Q: The target is antibiotic biosynthesis monooxygenase from Weeksellaceae: MINIQVKYTVKPEFSDTNRENIELFLESFRELDHTKFRYQIFVEEDGLTFCHHSAYLNEDIQKQLLAMPLFLEFQRQRDANLADTPEMKVLKFQGSAGSFDNVFGNFEDPEG

The starting minibinder is: MEELEKELRRAAIRALDRALEIKDEKGDNPSKEDKEEIKEKFEAALEILKILMKIVTDSKSAKIIRHIYRMVKEHIKELEQ

Co-folded model of the target and the binder:
Amino acid sequence: MINIQVKYTVKPEFSDTNRENIELFLESFRELDHTKFRYQIFVEEDGLTFCHHSAYLNEDIQKQLLAMPLFLEFQRQRDANLADTPEMKVLKFQGSAGSFDNVFGNFEDPEG
Amino acid sequence: MEELEKELRRAAIRALDRALEIKDEKGDNPSKEDKEEIKEKFEAALEILKILMKIVTDSKSAKIIRHIYRMVKEHIKELEQ
């Protein structure tokens, strides 16, 4: 299992575009085998600092996600609009607990 | 309805992906002929997106498709420079 955390801050004028680009590559990731990875994105209260937490069963699924065209396009645009140097950490899994009943889209009403 | 919404979003994403794949294959310094081929792919994607915007009914899906439409137009504009 591979665990990665990436934290970065974007220029204020790029924040909305960064969110839109994230929505797009997440749609691409949703077409992949959801049992092999987890990809979560958080934004700090400033609306500018994003943290991506990802876990991959192995390198094969990780390479598959990282090679998707919309993810590469997100990276290209983000890297041209950084306010600070990104921080990346490779993490070792220690443990987890709990789950959510709502698994549809993370932010959608499960019943509509 | 969620199945239809999902298929419309997938179609929009595939249209953009096809154009981006061709652009990536041509590299950072495409020839004049390569730029024309890339532009044709983005223009084809744009026509597909126009159709999808006419038939989409869900506001979330419409927002995603419009964002993709804007990205395609920006890529076309960059190729014309």
């Amino acid at each position: 299992m591979i665990n990665i955390q990436v934290k970065y801050t974007v220029k204020p004028e790029f924040s909305d575009t960064n969110r839109e680009n994230i929505e797009l590559f997440l749609e691409s990731f949703r077409e992949l085998d959801h049992t092999k990875f987890r990809y979560q994105i958080f934004v700090e209260e400033d609306g500018l600092t994003f943290c991506h937490h990802s876990a991959y069963l192995n390198e094969d699924i990780q390479k598959q996600l990282l090679a998707m065209p919309l993810f590469l396009e997100f990276q290209r645009q983000r890297d041209a609009n950084l306010a600070d140097t990104p921080e990346m950490k490779v993490l070792k899994f220690q443990g987890s607990a709990g789950s959510f009943d709502n698994v549809f889209g993370n932010f959608e009403d499960p019943e509509g | 309805m969620e199945e239809l919404e999902k298929e419309l979003r997938r179609a929009a994403i595939r249209a953009l992906d096809r154009a981006l794949e061709i652009k990536d294959e041509k590299g950072d310094n495409p020839s004049k002929e390569d730029k024309e081929e890339i532009k044709e792919k983005f223009e084809a994607a744009l026509e597909i997106l126009k159709i999808l915007m006419k038939i989409v009914t869900d506001s979330k899906s419409a927002k995603i498709i419009r964002h993709i439409y804007r990205m395609v137009k920006e890529h076309i504009k960059e190729l014309e420079q």

A: All structures and effects on binding here are computed, not measured.

Q: What do the binder substitutions L20Y, K60A, I68N and M71L do together?

A: Computed binding goes down. Position 20 lies in helix 1 and the others in helix 3. Neither the starting binder nor this candidate docks reliably, so contacts cannot explain the drop.

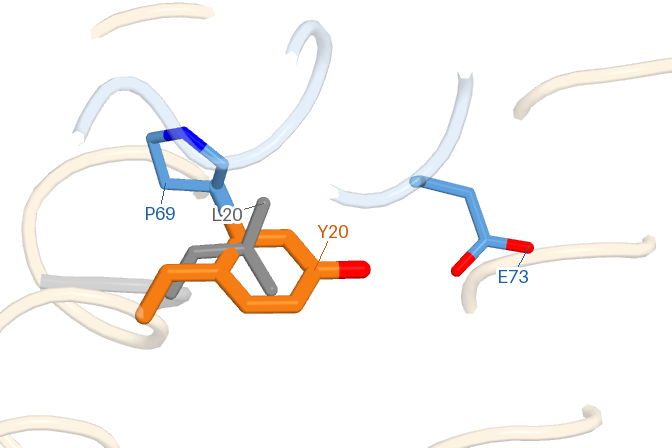
L20Y near target P69 and E73, with the old binder overlaid on the new pose (old side chain gray, new orange, target residues blue). Each close-up shows one of several predicted models, with close polar atoms joined by dashes; the text counts only contacts that most of the models share.

Q: What about E74Q in helix 3?

A: Predicted binding is essentially unchanged, and the start remains the parent sequence. Removing this negative charge leaves the binder's placement uncertain.

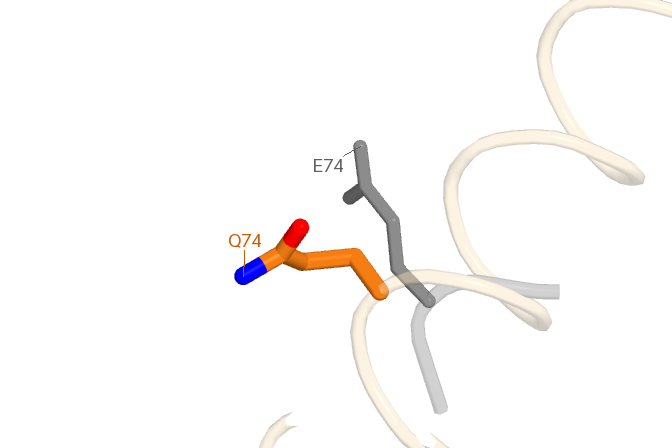
E74Q, with no target residue close enough to draw.

Q: And L20M alone?

A: It scores below the parent sequence. Methionine is a more flexible hydrophobic residue, but there is still no dependable interface to interpret.

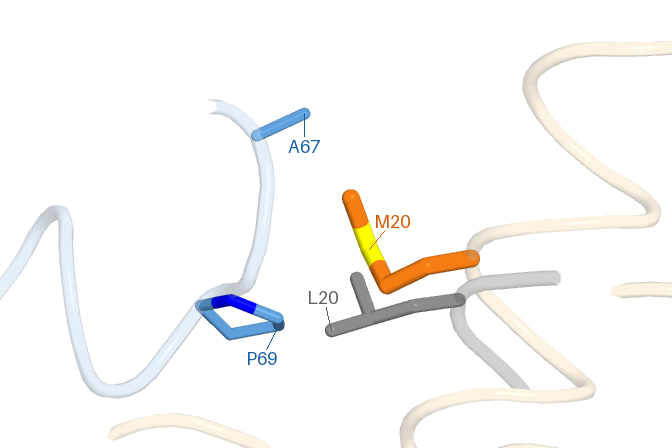
L20M near target A67 and P69, with the old binder overlaid on the new pose.

Q: How does D17E in helix 1 fare?

A: Computed binding goes up, and the substitution is kept. The binder now settles into a defined position, where its E17 hydrogen-bonds to target S28 and rests against target P69 and L70. Glutamate's extra methylene probably gives the same acidic group the reach it needs.

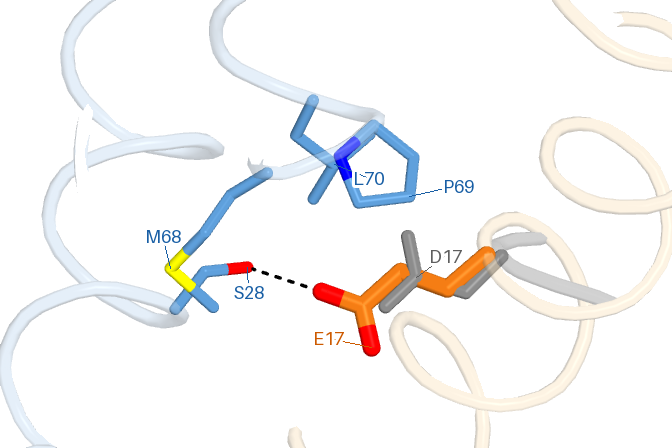
D17E among target S28, M68, P69 and L70.

Q: What if L4K, K50R, V56S and H75L are added?

A: Predicted binding is weaker. In helix 3, binder H75 hydrogen-bonds to target E73, whereas leucine only grazes target E73 and R76. That loss may outweigh a new salt bridge from binder E78 to target R76, although the other substitutions, which lack lasting target contacts, could also contribute.

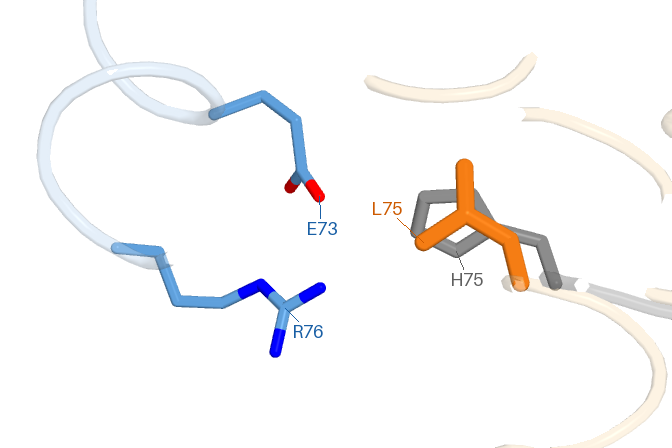
H75L beside target E73 and R76.

Q: How about E17L, K60Y, K63H and M71I?

A: This candidate is expected to reduce affinity, and its placement becomes uncertain. Leucine cannot reproduce binder E17's hydrogen bond to target S28, and isoleucine may fit poorly where binder M71 meets target L24 and E73. The effects cannot be separated.

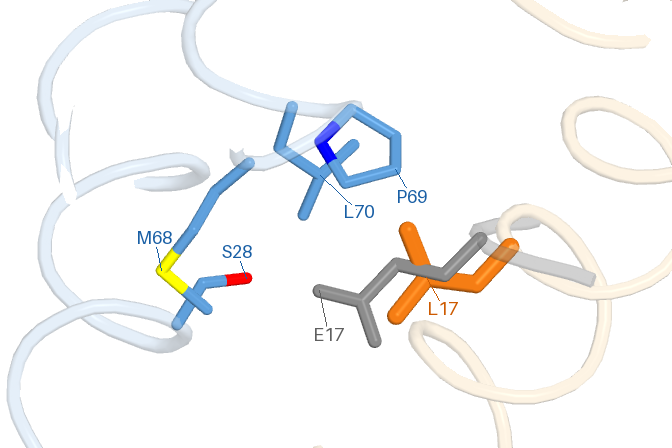
E17L with target S28, M68, P69 and L70.

Q: What comes of K60F, I64V, I65V and H67N, all in helix 3?

A: The candidate scores below the parent sequence and lacks a reliable docking position. Binder H67 hydrogen-bonds to target E20 and N21 and lies against target L24. The shorter asparagine may fail to span those partners, though it is not tested alone.

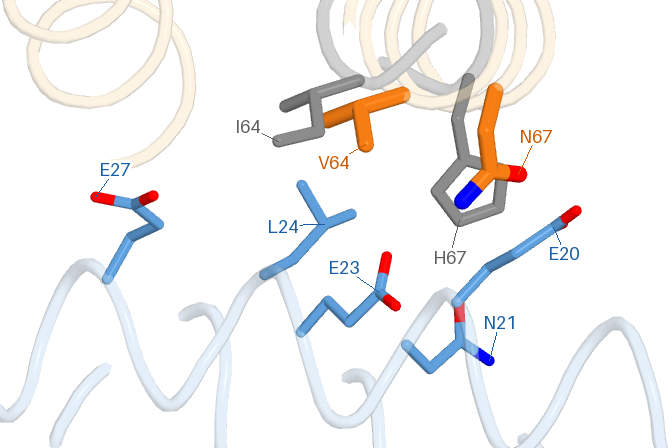
H67N and I64V facing target E20, N21, E23, L24 and E27.

Q: And K6R, L16I, K41L and I64V?

A: Computed binding goes down sharply, leaving no trustworthy arrangement. In the parent sequence, L16 contacts target L70 and I64 brushes target E23, L24 and E27, while K6 and K41 have no stable target partners. These contacts do not explain so large a loss.

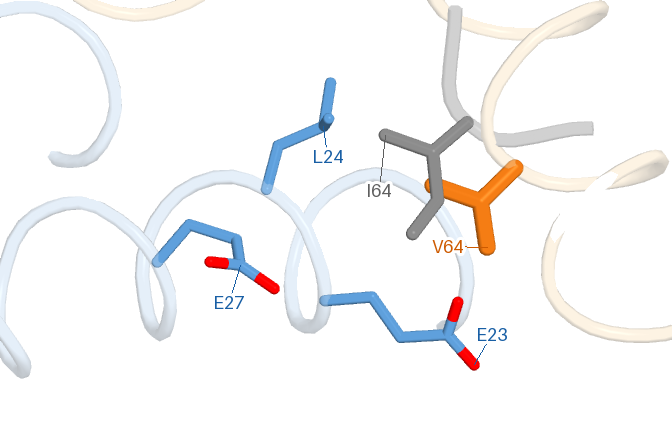
I64V near target E23, L24 and E27.

Q: What does R10K do in helix 1?

A: It scores about level with the parent sequence, which keeps arginine. Both side chains lie against target E31 and form a salt bridge with it, suggesting that either positive group serves.

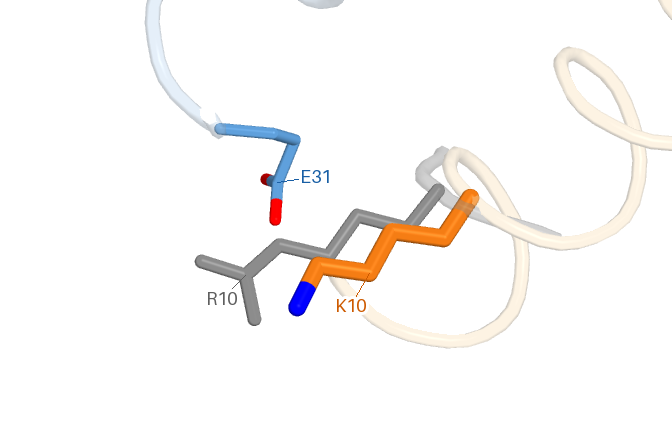
R10K beside target E31.

Q: What happens with L20Q?

A: Predicted binding is much weaker, and the binder no longer has a clear placement. Binder L20 sits against the nonpolar ring of target P69, a surface that probably suits leucine better than glutamine's polar amide.

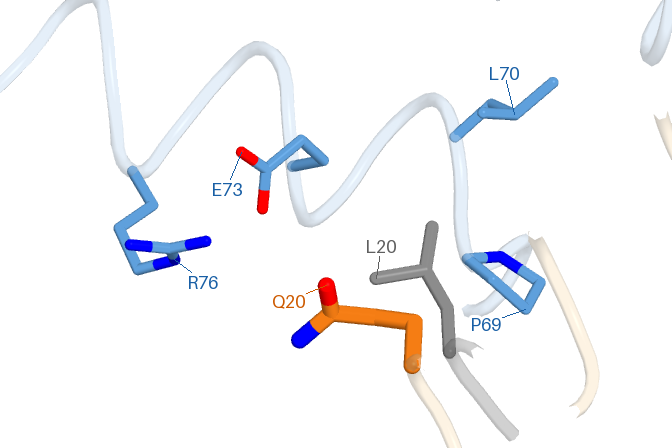
L20Q near target P69, L70, E73 and R76.

Q: And I68A in helix 3?

A: Computed binding goes up substantially, making this the parent sequence. Alanine still touches target L24. Binder L20 gains contact with target L70 and binder I64 with target E23, although binder E21 loosens from target P69. The smaller side chain plausibly lets the helices seat more snugly.

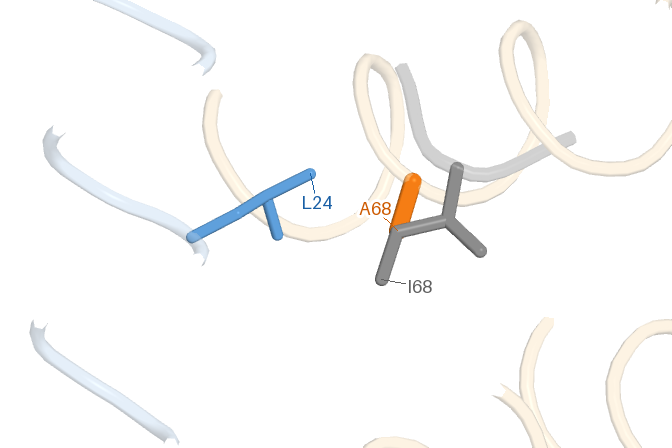
I68A against target L24.

Q: How do R10W, I13H, L16G and H75N fare?

A: They score far below the parent sequence, with no dependable docking. Tryptophan cannot replace binder R10's salt bridge to target E31. Binder I13 and L16 both supply hydrophobic contact with target L70, which histidine and glycine probably weaken, and glycine can destabilize a helix. Binder H75's hydrogen bond to target E73 is also at risk, so no single cause stands out.

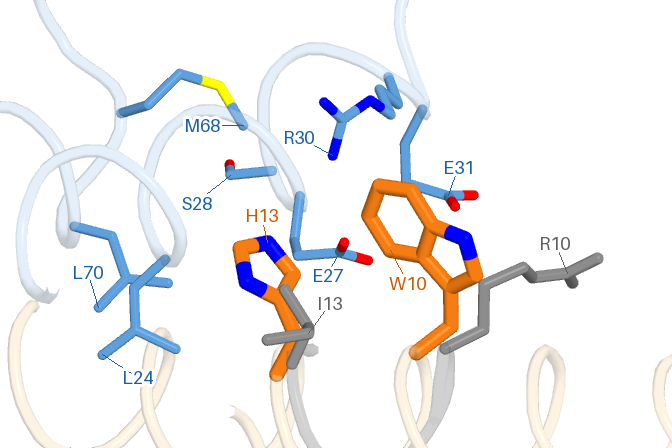
I13H and R10W, overlaid on the earlier design's pose, near target E27, S28, E31 and L70.

Q: What about E21Q, K60F, I64V and H75F?

A: The set is expected to enhance affinity and is carried forward. Where binder K60 has no lasting contact, F60 lies against target R19 and E23, presumably along their hydrocarbon stems. Binder V64 adds target E20 and L24 to its contact with E23, F75 trades the hydrogen bond to target E73 for packing, and Q21 still just skims target P69.

The gain comes despite binder H67 and M71 leaving target L24, and binder R70 losing its salt bridge to target E20. K60F and I64V also appear in an earlier, lower-scoring candidate, so their value may depend on context, such as having H67 or A68.

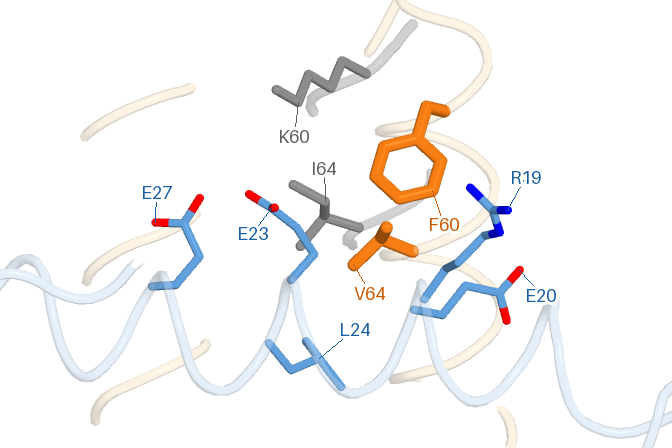
I64V and K60F with target R19, E20, E23, L24 and E27.

Q: What does F42Y do in helix 2?

A: Predicted binding is weaker. Neither ring consistently touches the target, so the interface offers no explanation. The added hydroxyl might disturb the binder's own packing.

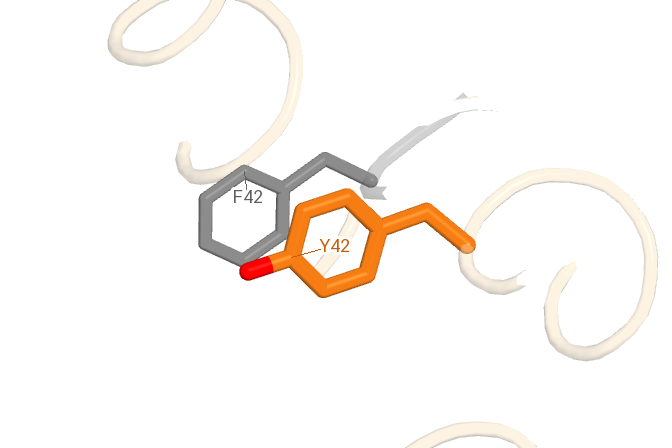
F42Y, with no target residue within drawing range.

Q: And I13L in helix 1?

A: Computed binding goes down. Isoleucine contacts target E27, S28 and L70, while leucine retains only E27. Binder R14 also loses its salt bridge to target E31, and binder E17 loses its contact with target P69 and its hydrogen bond to the target L70 backbone. Where the side chain branches seems to matter for seating its neighbours.

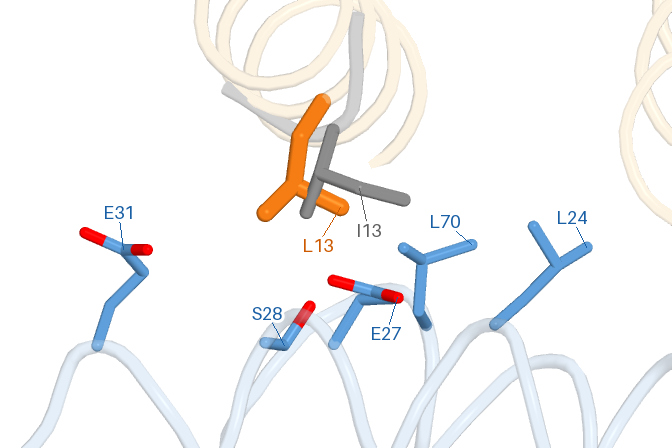
I13L among target L24, E27, S28, E31 and L70.

Q: How does A68Q compare?

A: It scores below the parent sequence. Glutamine still meets target L24, and binder I13 gains contact there too, so the contacts alone do not explain it. Since alanine also scores above isoleucine, this position probably favors a small residue.

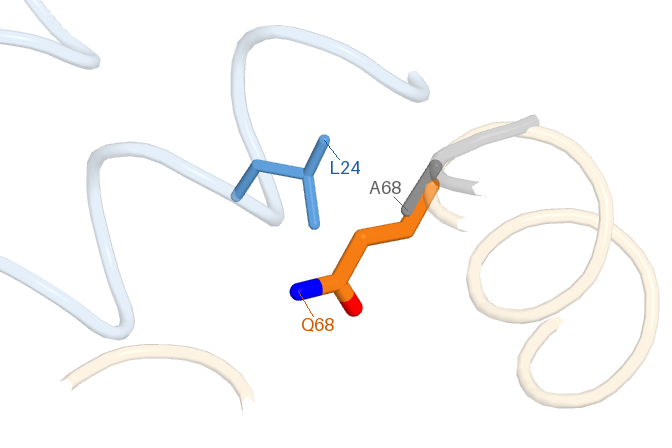
A68Q beside target L24.

Q: What comes of L16I, D24N, E40S and A62S?

A: Predicted binding is stronger, and this becomes the parent sequence. In helix 1, binder L16 by now only brushes target L70, whereas I16 rests against it, and binder N24 comes into faint contact with target P69. Binder positions 40 and 62 stay off the interface. L16I is a plausible contributor, but it is never isolated and also occurs in a candidate that scores far lower.

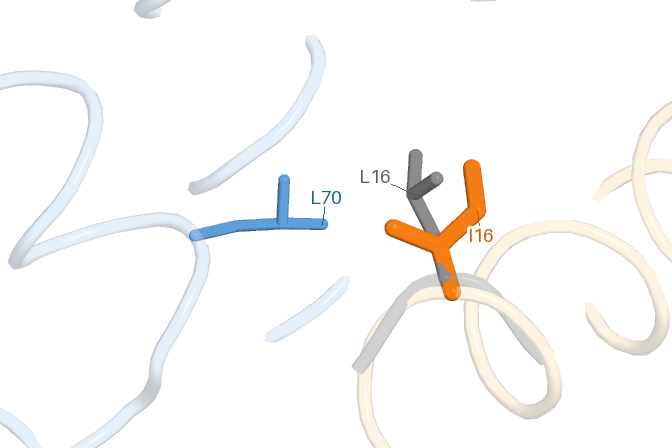
L16I next to target L70.

Q: And E17Y?

A: It is expected to reduce affinity greatly. Tyrosine lies against target M68 and P69 but gives up glutamate's hydrogen bonds to target S28 and the L70 backbone. Aromatic packing apparently cannot replace that polar anchor.

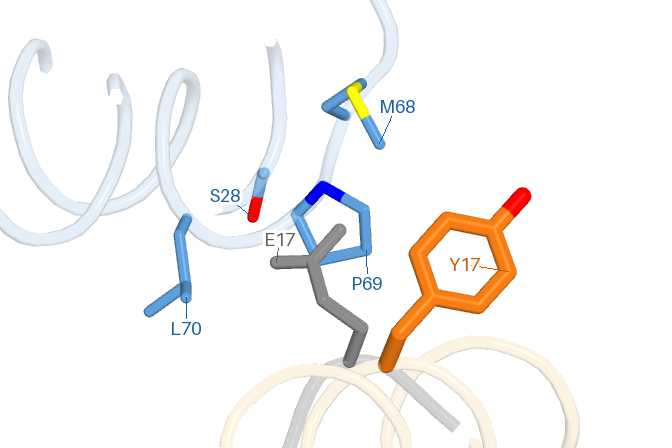
E17Y with target S28, M68, P69 and L70.

Q: Which candidate scores best overall?

A: The one carrying L16I, D17E, E21Q, D24N, E40S, K60F, A62S, I64V, I68A and H75F. Its predicted binding is far stronger than the start's, and its interface is confidently modelled.

Its sequence is: MEELEKELRRAAIRAIERALQIKNEKGDNPSKEDKEEIKSKFEAALEILKILMKIVTDSFSSKVIRHAYRMVKEFIKELEQ

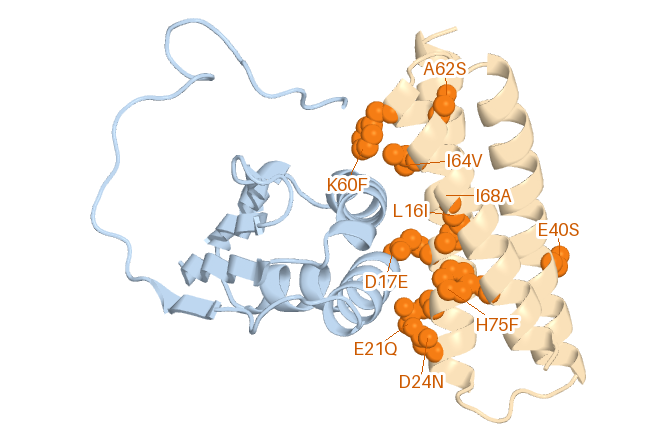
The whole final complex, with the target pale blue, the binder pale orange and side chains that differ from the start as orange spheres.

Q: What does this target want from a binder?

A: On binder helix 1, the predictions favor glutamate at 17, hydrogen-bonding to target S28 and the L70 backbone. Around it, hydrophobic I13, I16 and L20 cover the target's P69 and L70 patch, while positive residues at 10 and 14 pair with target E31.

On binder helix 3, they favor a small alanine at 68 against target L24. With less direct support, they also favor histidine at 67 for hydrogen bonding to target N21, a compact valine at 64, and phenylalanines at 60 and 75 lying along the target's long charged side chains.

They disfavor aspartate or tyrosine at binder position 17, glutamine at 20, leucine at 13, bulkier residues at 68 and, away from the interface, tyrosine at 42.